Designing a minibinder against a bacterial DUF3237 domain-containing protein

The starting design is a minibinder of 79 residues that meets its target, a bacterial DUF3237 domain-containing protein, through its first and third helices and the loop leading into the third. The structures and all effects on binding described here are computed estimates, and none has been measured.

Target sequence: MIDLEQEMTYRVKTANPLDPTAGSPRAVLQYWQVVEAELNGPRIKAQLAATGLDWMQVSEDGFWRPNVRAQFRTHDGAVVLMSYIGLVEQTARFKHAAEANEPTGWDDQYMRLSLIFNTGDRRYAWMNHSLFVAAGRLLGTGSIEYQVFRVT

Starting binder sequence: SDDERRRRRARALLRELVRAFRELQAHNDGDDGSSSSSSGSASASLLARARRLLRRLERSDDPSFSMAIYFFRNALRRL

Structure prediction before any mutation:
């Protein structure tokens, strides 16, 4: 049996894209920086501790495939590494909203993450022992919002 | 503050860019074979304006607009 428990909201801004593999026959990978981010939930409150990275795959099938590593510092001093891959559907509504800095609804696109966490801090050890998934949307502020669920 | 003022200017630039691009799209969609010089000249003028607005927005260096800049950079390149 698989169930989901909502654990936190993840908000993120990315910036400064570079496209070193444009035109490559192998794969098109972009490098984006994670420049602002927060985790906010009943068991964790944290902010981005250092610039993160996203080796995002751009595909001809209309999906972005983020691949992110980011470190967070909790309000009480722990450091937590978050790692995830994702699928982001480039619907017409999503592209319009991204262009115009407008929000999207949760159903305007398939936007999903698969996440794991890693920390040596005993207060957050519960994050080491579960897989996590998320659903995302654009906020219209240049930020992406994800609702993050623990797979139980 | 200076950050808020810069962000307001960048948001205004984005609104102008969105307007110019939609106007360009509407012009291109409605122009199906007319040899009118005004239609060709209008499209070139709208495109040049959109490109200037994009360059100005890029100079803001504000991550709130990074995704919008990315999409417009791609959209205008295909034109």
């Amino acid at each position: 049996m698989i169930d989901l428990e909502q654990e936190m909201t993840y908000r993120v801004k990315t910036a400064n894209p570079l496209d070193p593999t444009a035109g490559s026959p192998r794969a098109v990978l972009q490098y984006w920086q994670v420049v602002e981010a927060e985790l906010n939930g009943p068991r964790i409150k944290a902010q981005l501790a250092a610039t993160g990275l996203d080796w995002m795959q751009v595909s001809e099938d209309g999906f972005w495939r983020p691949n992110v590593r980011a470190q967070f510092r909790t309000h009480d001093g722990a450091v937590v590494l978050m790692s995830y891959i994702g699928l982001v559907e480039q619907t017409a509504r999503f592209k319009h909203a991204a262009e115009a800095n407008e929000p999207t609804g949760w159903d305007d696109q398939y936007m999903r993450l698969s996440l794991i966490f890693n920390t040596g801090d005993r207060r957050y050890a519960w994050m080491n022992h579960s897989l996590f998934v998320a659903a995302g949307r654009l906020l219209g502020t240049g930020s992406i919002e994800y609702q993050v669920f623990r797979v139980t | 503050s200076d950050d808020e003022r810069r962000r307001r200017r960048a948001r205004a630039l984005l609104r102008e860019l969105v307007r110019a691009f939609r106007e360009l799209q509407a012009h291109n969609d409605g122009d199906d074979g007319s040899s009118s010089s005004s239609s060709g000249s209008a499209s070139a003028s709208l495109l040049a304006r959109a490109r200037r607005l994009l360059r100005r927005l890029e100079r803001s260096d504000d991550p709130s607009f990074s995704m919008a800049i990315y999409f417009f950079r791609n959209a205008l390149r295909r034109l």

On binder helix 3, Y70 lies against target Q30, W32 and W64 and hydrogen-bonds to Q30. Its neighbor F71 fits between target W64 and a helix bearing F94, K95, A98 and E99. Binder M67 touches target A98, L138 and I144, binder S66 touches target A15, and binder A68 and F72 rest on target E99.

In the loop, binder P63 meets target V35, while binder S64 hydrogen-bonds to target K13 and, through the backbone, to target N101. From helix 1, L14 covers target A100 and N101, V18 touches target A100, R22 hydrogen-bonds to target H96, and R7 sits near the like charge of target K13. Each step is made on the best design so far, which I call the baseline.

Step 1. Judged against the starting design, Y to R at position 70 confers diminished predicted binding. The arginine still touches target W32 and W64, reaches M56, hydrogen-bonds to T14 and forms a salt bridge with D54, but it loses Q30. Elsewhere, binder R73 pairs with target D19 and binder V18 leaves target A100. The new polar contacts apparently cannot replace a flat ring beside the tryptophans, and Y70 stays.

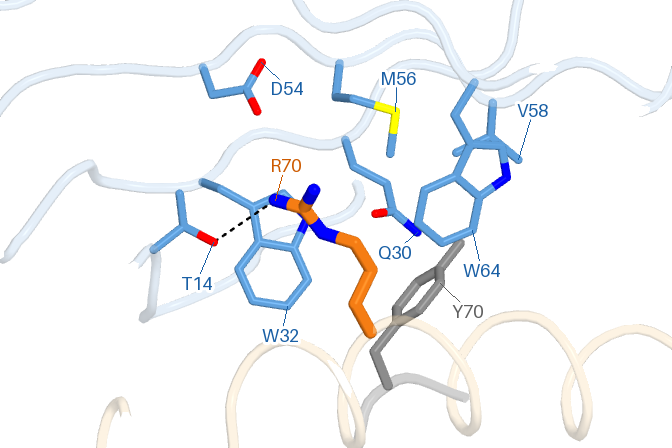
Y to R at binder position 70 beside target Q30, W32, D54 and W64, with the old side chain in gray, the new one in orange and target residues in blue. Here and below, any dashes link polar atoms that lie close in one sampled model; some don't hold up in repeat predictions, and the text doesn't count them.

Step 2. The variant with R to N at position 22, P to Q at position 63 and A to N at position 68 is predicted to bind far worse. It has no reliable placement on the target, so there are no new contacts to read. The original residues touch target H96, V35 and E99 respectively, and any of the three changes could be responsible. None is kept.

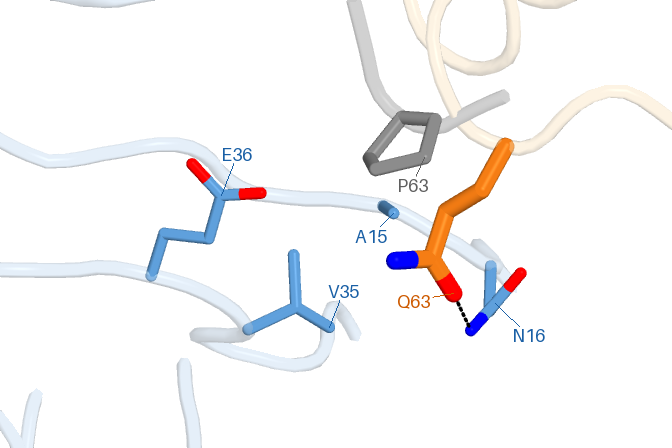
P to Q at binder position 63, with target A15, N16, V35 and E36.

Step 3. Following L to F at position 14 and F to A at position 71, the binder is expected to bind more weakly. Binder F14 covers target A100 and N101 as the leucine does, but A71 retains only target E99, giving up W64, F94, K95 and A98. Despite a few gains elsewhere, I suspect the emptied pocket, although this pair cannot prove it. The baseline stands.

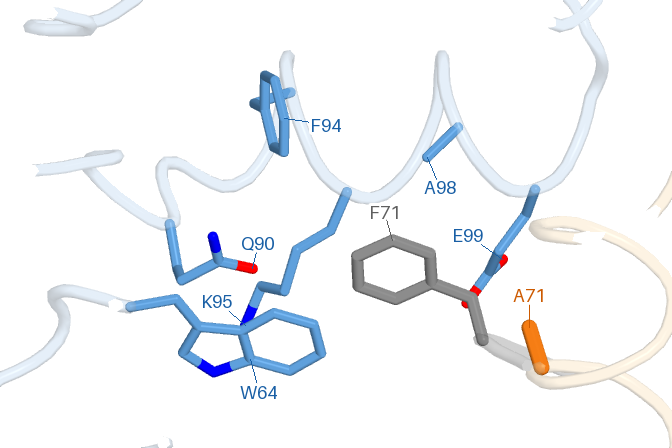
F to A at binder position 71, among target W64, F94, K95, A98 and E99.

Step 4. Against the baseline, F to M at position 71 confers improved predicted binding. Methionine keeps target W64, K95, A98 and E99 and lets go of F94. A flexible, nonpolar chain may settle into this space more comfortably than a rigid ring, even while touching less of it. M71 is carried forward.

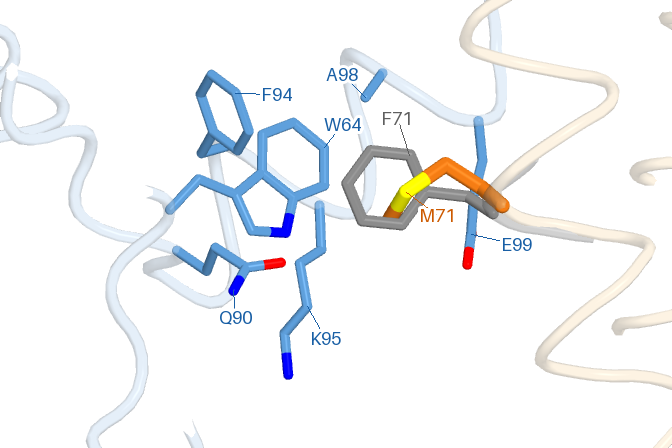
F to M at binder position 71, among target W64, F94, K95, A98 and E99.

Step 5. The variant with S to N at position 64 binds about as well in the prediction. Asparagine preserves the hydrogen bonds to target K13 and N101 but lacks one that the baseline serine makes to the backbone of target T141. Binder P63 also leaves target V35, while binder R7 is no longer close to K13. Either small polar residue seems to serve, and serine remains.

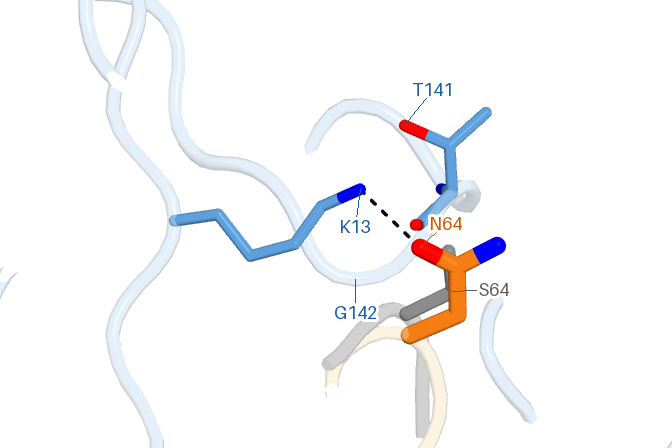
S to N at binder position 64, near target K13, T141 and G142.

Step 6. Following V to I at position 18, S to E at position 64 and F to T at position 65, predicted binding is much weaker. No dependable complex emerges. Glutamate might seem a natural partner for target K13, but the set also enlarges the side chain against target A100 and removes a ring that grazes target N101. The causes cannot be separated, and all three are dropped.

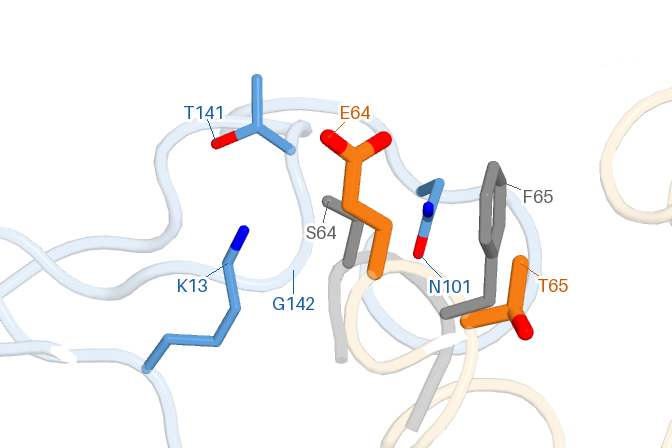
S to E at binder position 64 and F to T at position 65, with target K13, N101, T141 and G142.

Step 7. Relative to the baseline, L to H at position 14 with A to R at position 44 confers improved computed binding. Histidine keeps the packing on target A100 and N101 and adds a hydrogen bond to the backbone of target E99, which a leucine side chain cannot make. Binder F65 settles on N101, and binder P63 trades target V35 for K13. Position 44, on helix 2, has no lasting target contact either way, so H14 is the likelier contributor, though it is not tested alone. Both are carried forward.

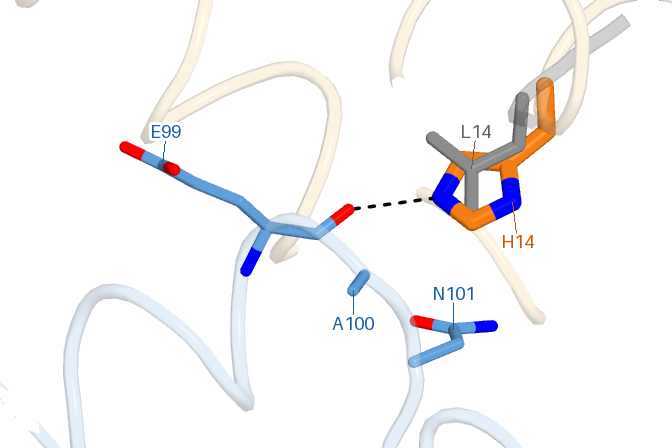
L to H at binder position 14, beside target E99, A100 and N101.

Step 8. The variant with R to K at position 15, S to N at position 64 and N to Q at position 74 is predicted to bind about as well. Binder positions 15 and 74 make no persistent contact before or after, and N64 repeats the serine's bonds to target K13 and N101. Binder P63 loses its touch on K13, at no evident cost. The baseline is unchanged.

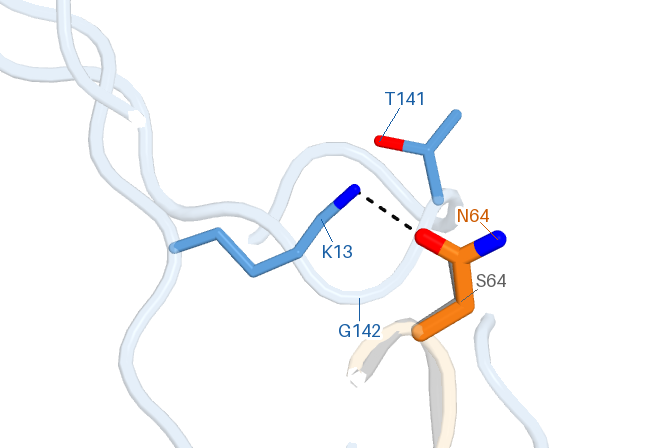
S to N at binder position 64, shown with target K13, T141 and G142.

Step 9. Following F to Y at position 21, S to E at position 66 and F to Y at position 72, the binder is modelled as binding more weakly. Binder Y21 only brushes target E99 and Y72 rests on it, just as the phenylalanines do. Binder E66 keeps target A15 and adds a hydrogen bond to the backbone of N16. The contacts do not explain the decline, and the set is discarded.

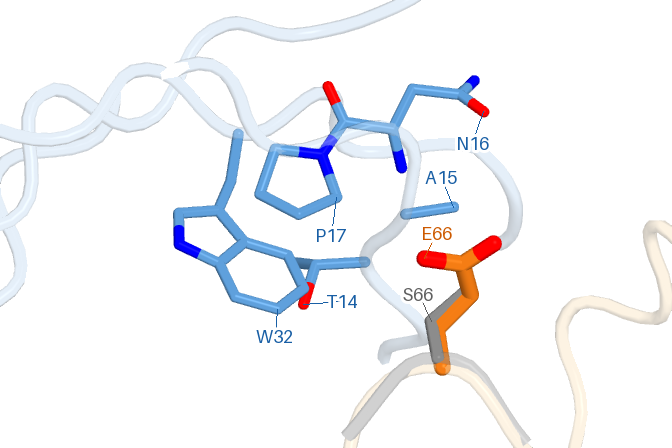
S to E at binder position 66, with target T14, A15, N16, P17 and W32.

Step 10. Compared with the baseline, F to S at position 65, A to V at position 68 and Y to L at position 70 confer greatly diminished predicted binding. The binder's position becomes too uncertain to interpret. The set removes the rings that lie on target N101 and on target W32 and W64, and puts a branched side chain next to target E99. Each is a plausible liability, and none is retained.

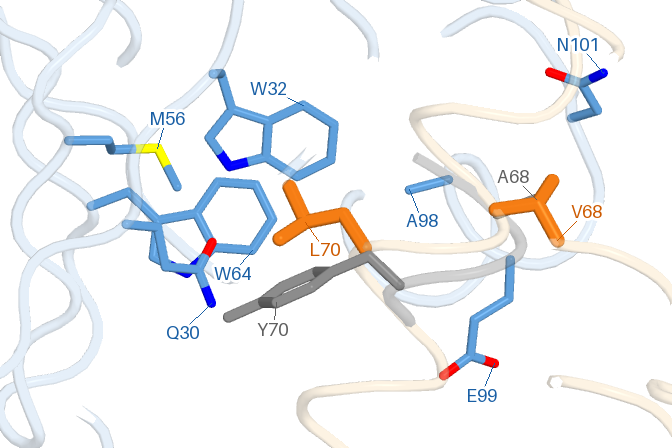
Y to L at binder position 70 and A to V at position 68, with target Q30, W32, W64, E99 and N101.

Step 11. The variant with A to S at position 68 is expected to bind about as well. Serine maintains the contact with target E99 and adds a hydrogen bond to its backbone. Perhaps that bond only repays the cost of taking the hydroxyl out of water. Alanine stays.

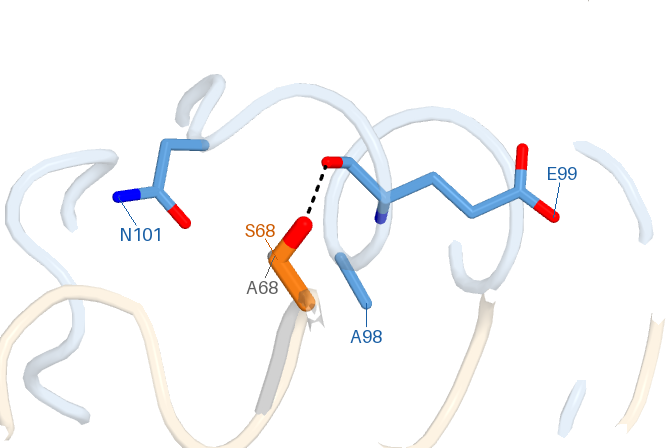
A to S at binder position 68, near target A98, E99 and N101.

Step 12. Following S to G at position 66, M to Q at position 71 and F to Y at position 72, computed binding is much weaker. Binder Q71 keeps the methionine's partners and hydrogen-bonds to target Q90, and Y72 still touches target E99. However, G66 loses target A15, only skimming T14 and W32, and binder R22 loses its bond to target H96. Glycine may loosen helix 3, and an amide may suit the pocket poorly, but neither is isolated. The baseline holds.

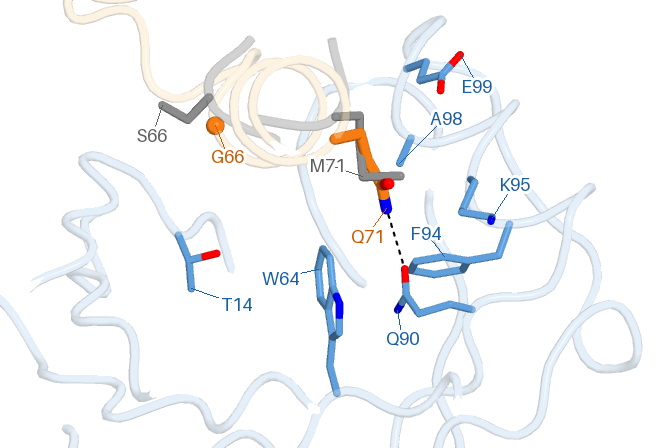
M to Q at binder position 71 and S to G at position 66, with target T14, W64, Q90, K95 and E99.

Step 13. Judged against the baseline, F to W at position 65 confers diminished predicted binding. Tryptophan still lies on target N101, but binder H14 no longer does, and binder P63 moves from target K13 to V35. The larger ring probably disturbs its neighbors without finding a new partner. F65 remains.

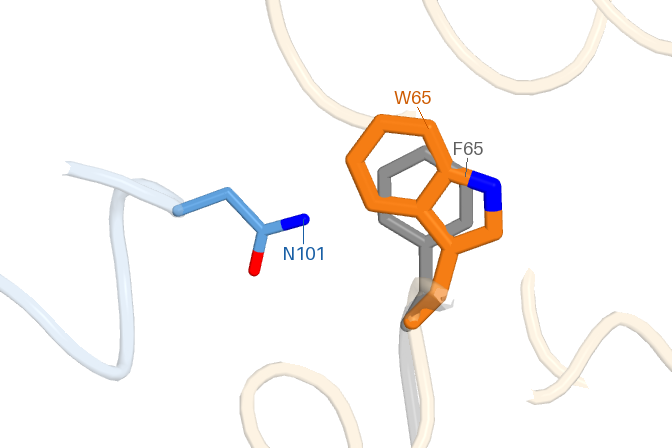
F to W at binder position 65, beside target N101.

Step 14. The variant with M to E at position 71 is predicted to bind worse. Glutamate keeps target K95 and E99 but loses W64 and A98, and it brings its negative charge close to that of E99. Binder M67 also leaves target W64, and R22 loses its bond to target H96. Repulsion and poorer nonpolar packing are the likely costs, so M71 stays.

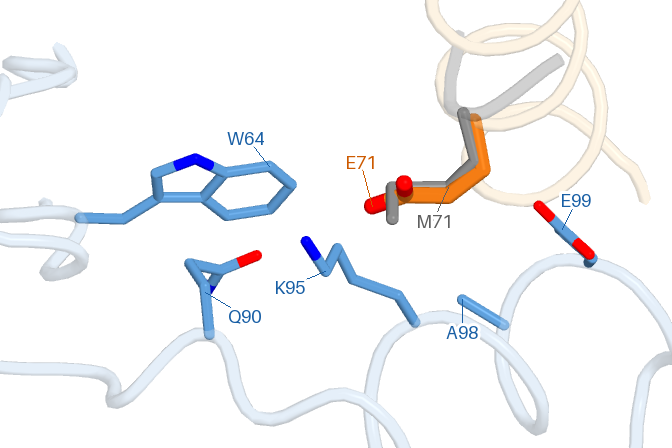
M to E at binder position 71, among target W64, Q90, K95, A98 and E99.

Step 15. Following S to N at position 64, F to I at position 72 and N to Q at position 74, the binder is expected to bind more strongly. Binder N64 keeps the bonds to target K13 and N101, I72 still rests on target E99, and Q74 makes no regular contact. Binder R22 gains a hydrogen bond to the backbone of target H96. Since N64 and Q74 appear in the neutral step 8, I lean toward I72, which may leave R22 more room, but no variant isolates it. All three are carried forward.

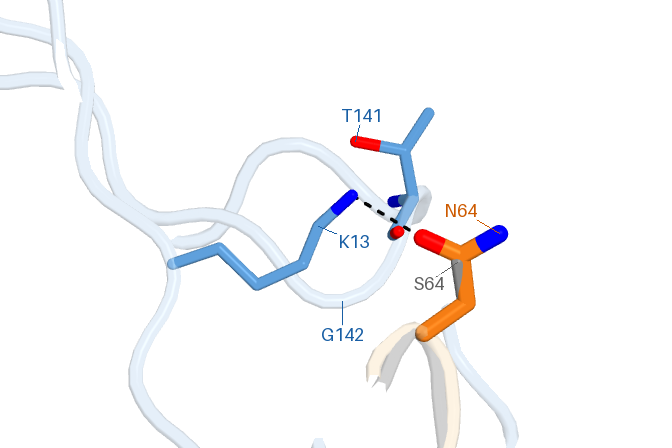
S to N at binder position 64, alongside target K13, T141 and G142.

Step 16. Against the baseline, A to V at position 20 confers sharply diminished predicted binding. The variant yields no trustworthy arrangement, although binder A20 has no steady contact with the target to lose. The explanation may lie within the binder, since branched valine favors helices less than alanine and needs more space. A20 is kept.

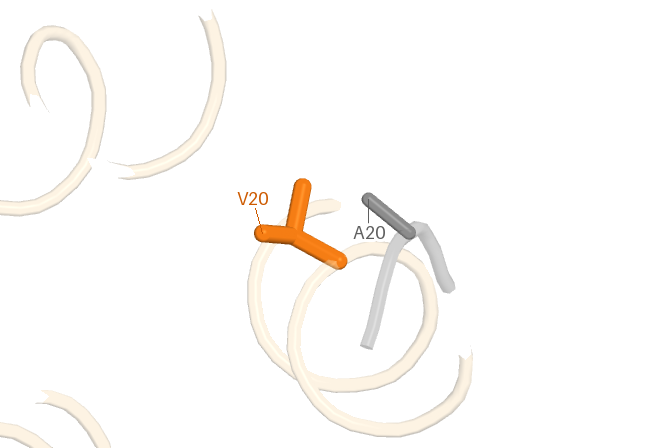
A to V at binder position 20, with no target residue close enough to be drawn.

Step 17. The variant with R to F at position 22 and Y to F at position 70 binds worse in the prediction. Binder F22 lies on target H96, E99 and A100, but cannot reproduce the arginine's hydrogen bonds to H96 or its salt bridge with E99. Binder F70 keeps the tyrosine's packing without the bond to target Q30, and M71 loses target E99. Both substitutions remove polar interactions, so either or both may matter. Neither is adopted.

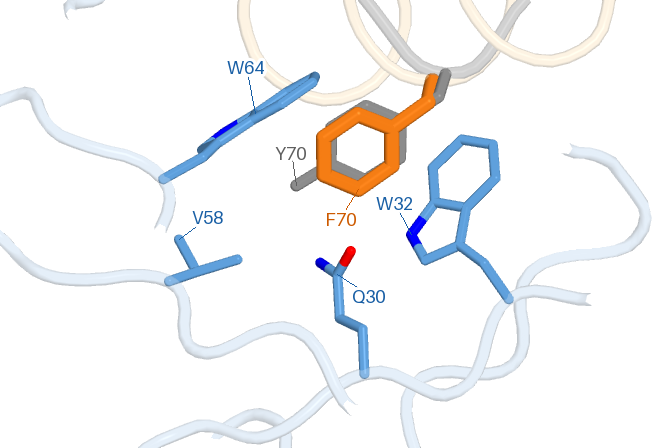
Y to F at binder position 70, with target Q30, W32, V58 and W64.

The best design is the one from step 15, which differs from the start by H14, R44, N64, M71, I72 and Q74. It is predicted to bind far better than the starting design, and its interface is modelled with confidence.

Final binder sequence: SDDERRRRRARALHRELVRAFRELQAHNDGDDGSSSSSSGSASRSLLARARRLLRRLERSDDPNFSMAIYMIRQALRRL

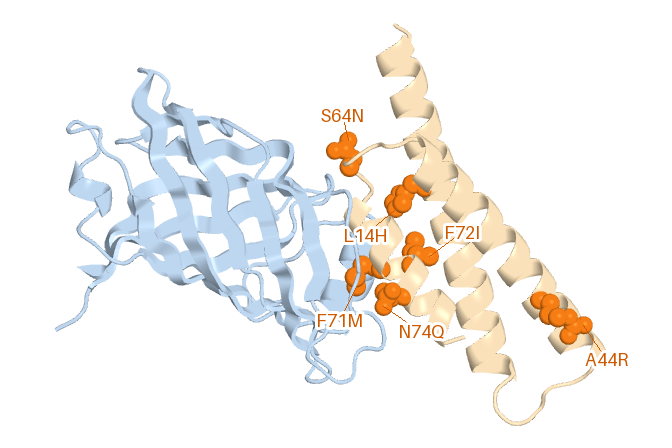
The final complex, with the target in pale blue, the binder in pale orange and the side chains that differ from the start as orange spheres.

For this target, the predictions favor a helix that covers the surface around target W32 and W64 with binder M67, Y70 and M71. Position 70 does best as tyrosine, offering a ring to the tryptophans and a hydroxyl to target Q30. Position 71 favors a flexible, nonpolar side chain between target W64 and A98, with methionine ahead of phenylalanine and glutamate.

Along target H96 to N101, the favored design pairs polar contacts with modest packing: histidine at binder position 14 for the E99 backbone, arginine at 22 for H96 and E99, isoleucine at 72, and alanine or serine at 68. In the loop, serine or asparagine at 64 serves target K13, and phenylalanine at 65 covers N101. The support for H14, R22 and I72 comes only from combined substitutions.

The predictions argue against arginine at binder position 70, negative charge at 71, tryptophan at 65 and valine at 20, even though that last position lies off the interface. They also caution against trusting a new hydrogen bond or salt bridge for its own sake, especially when it displaces packing that is already there.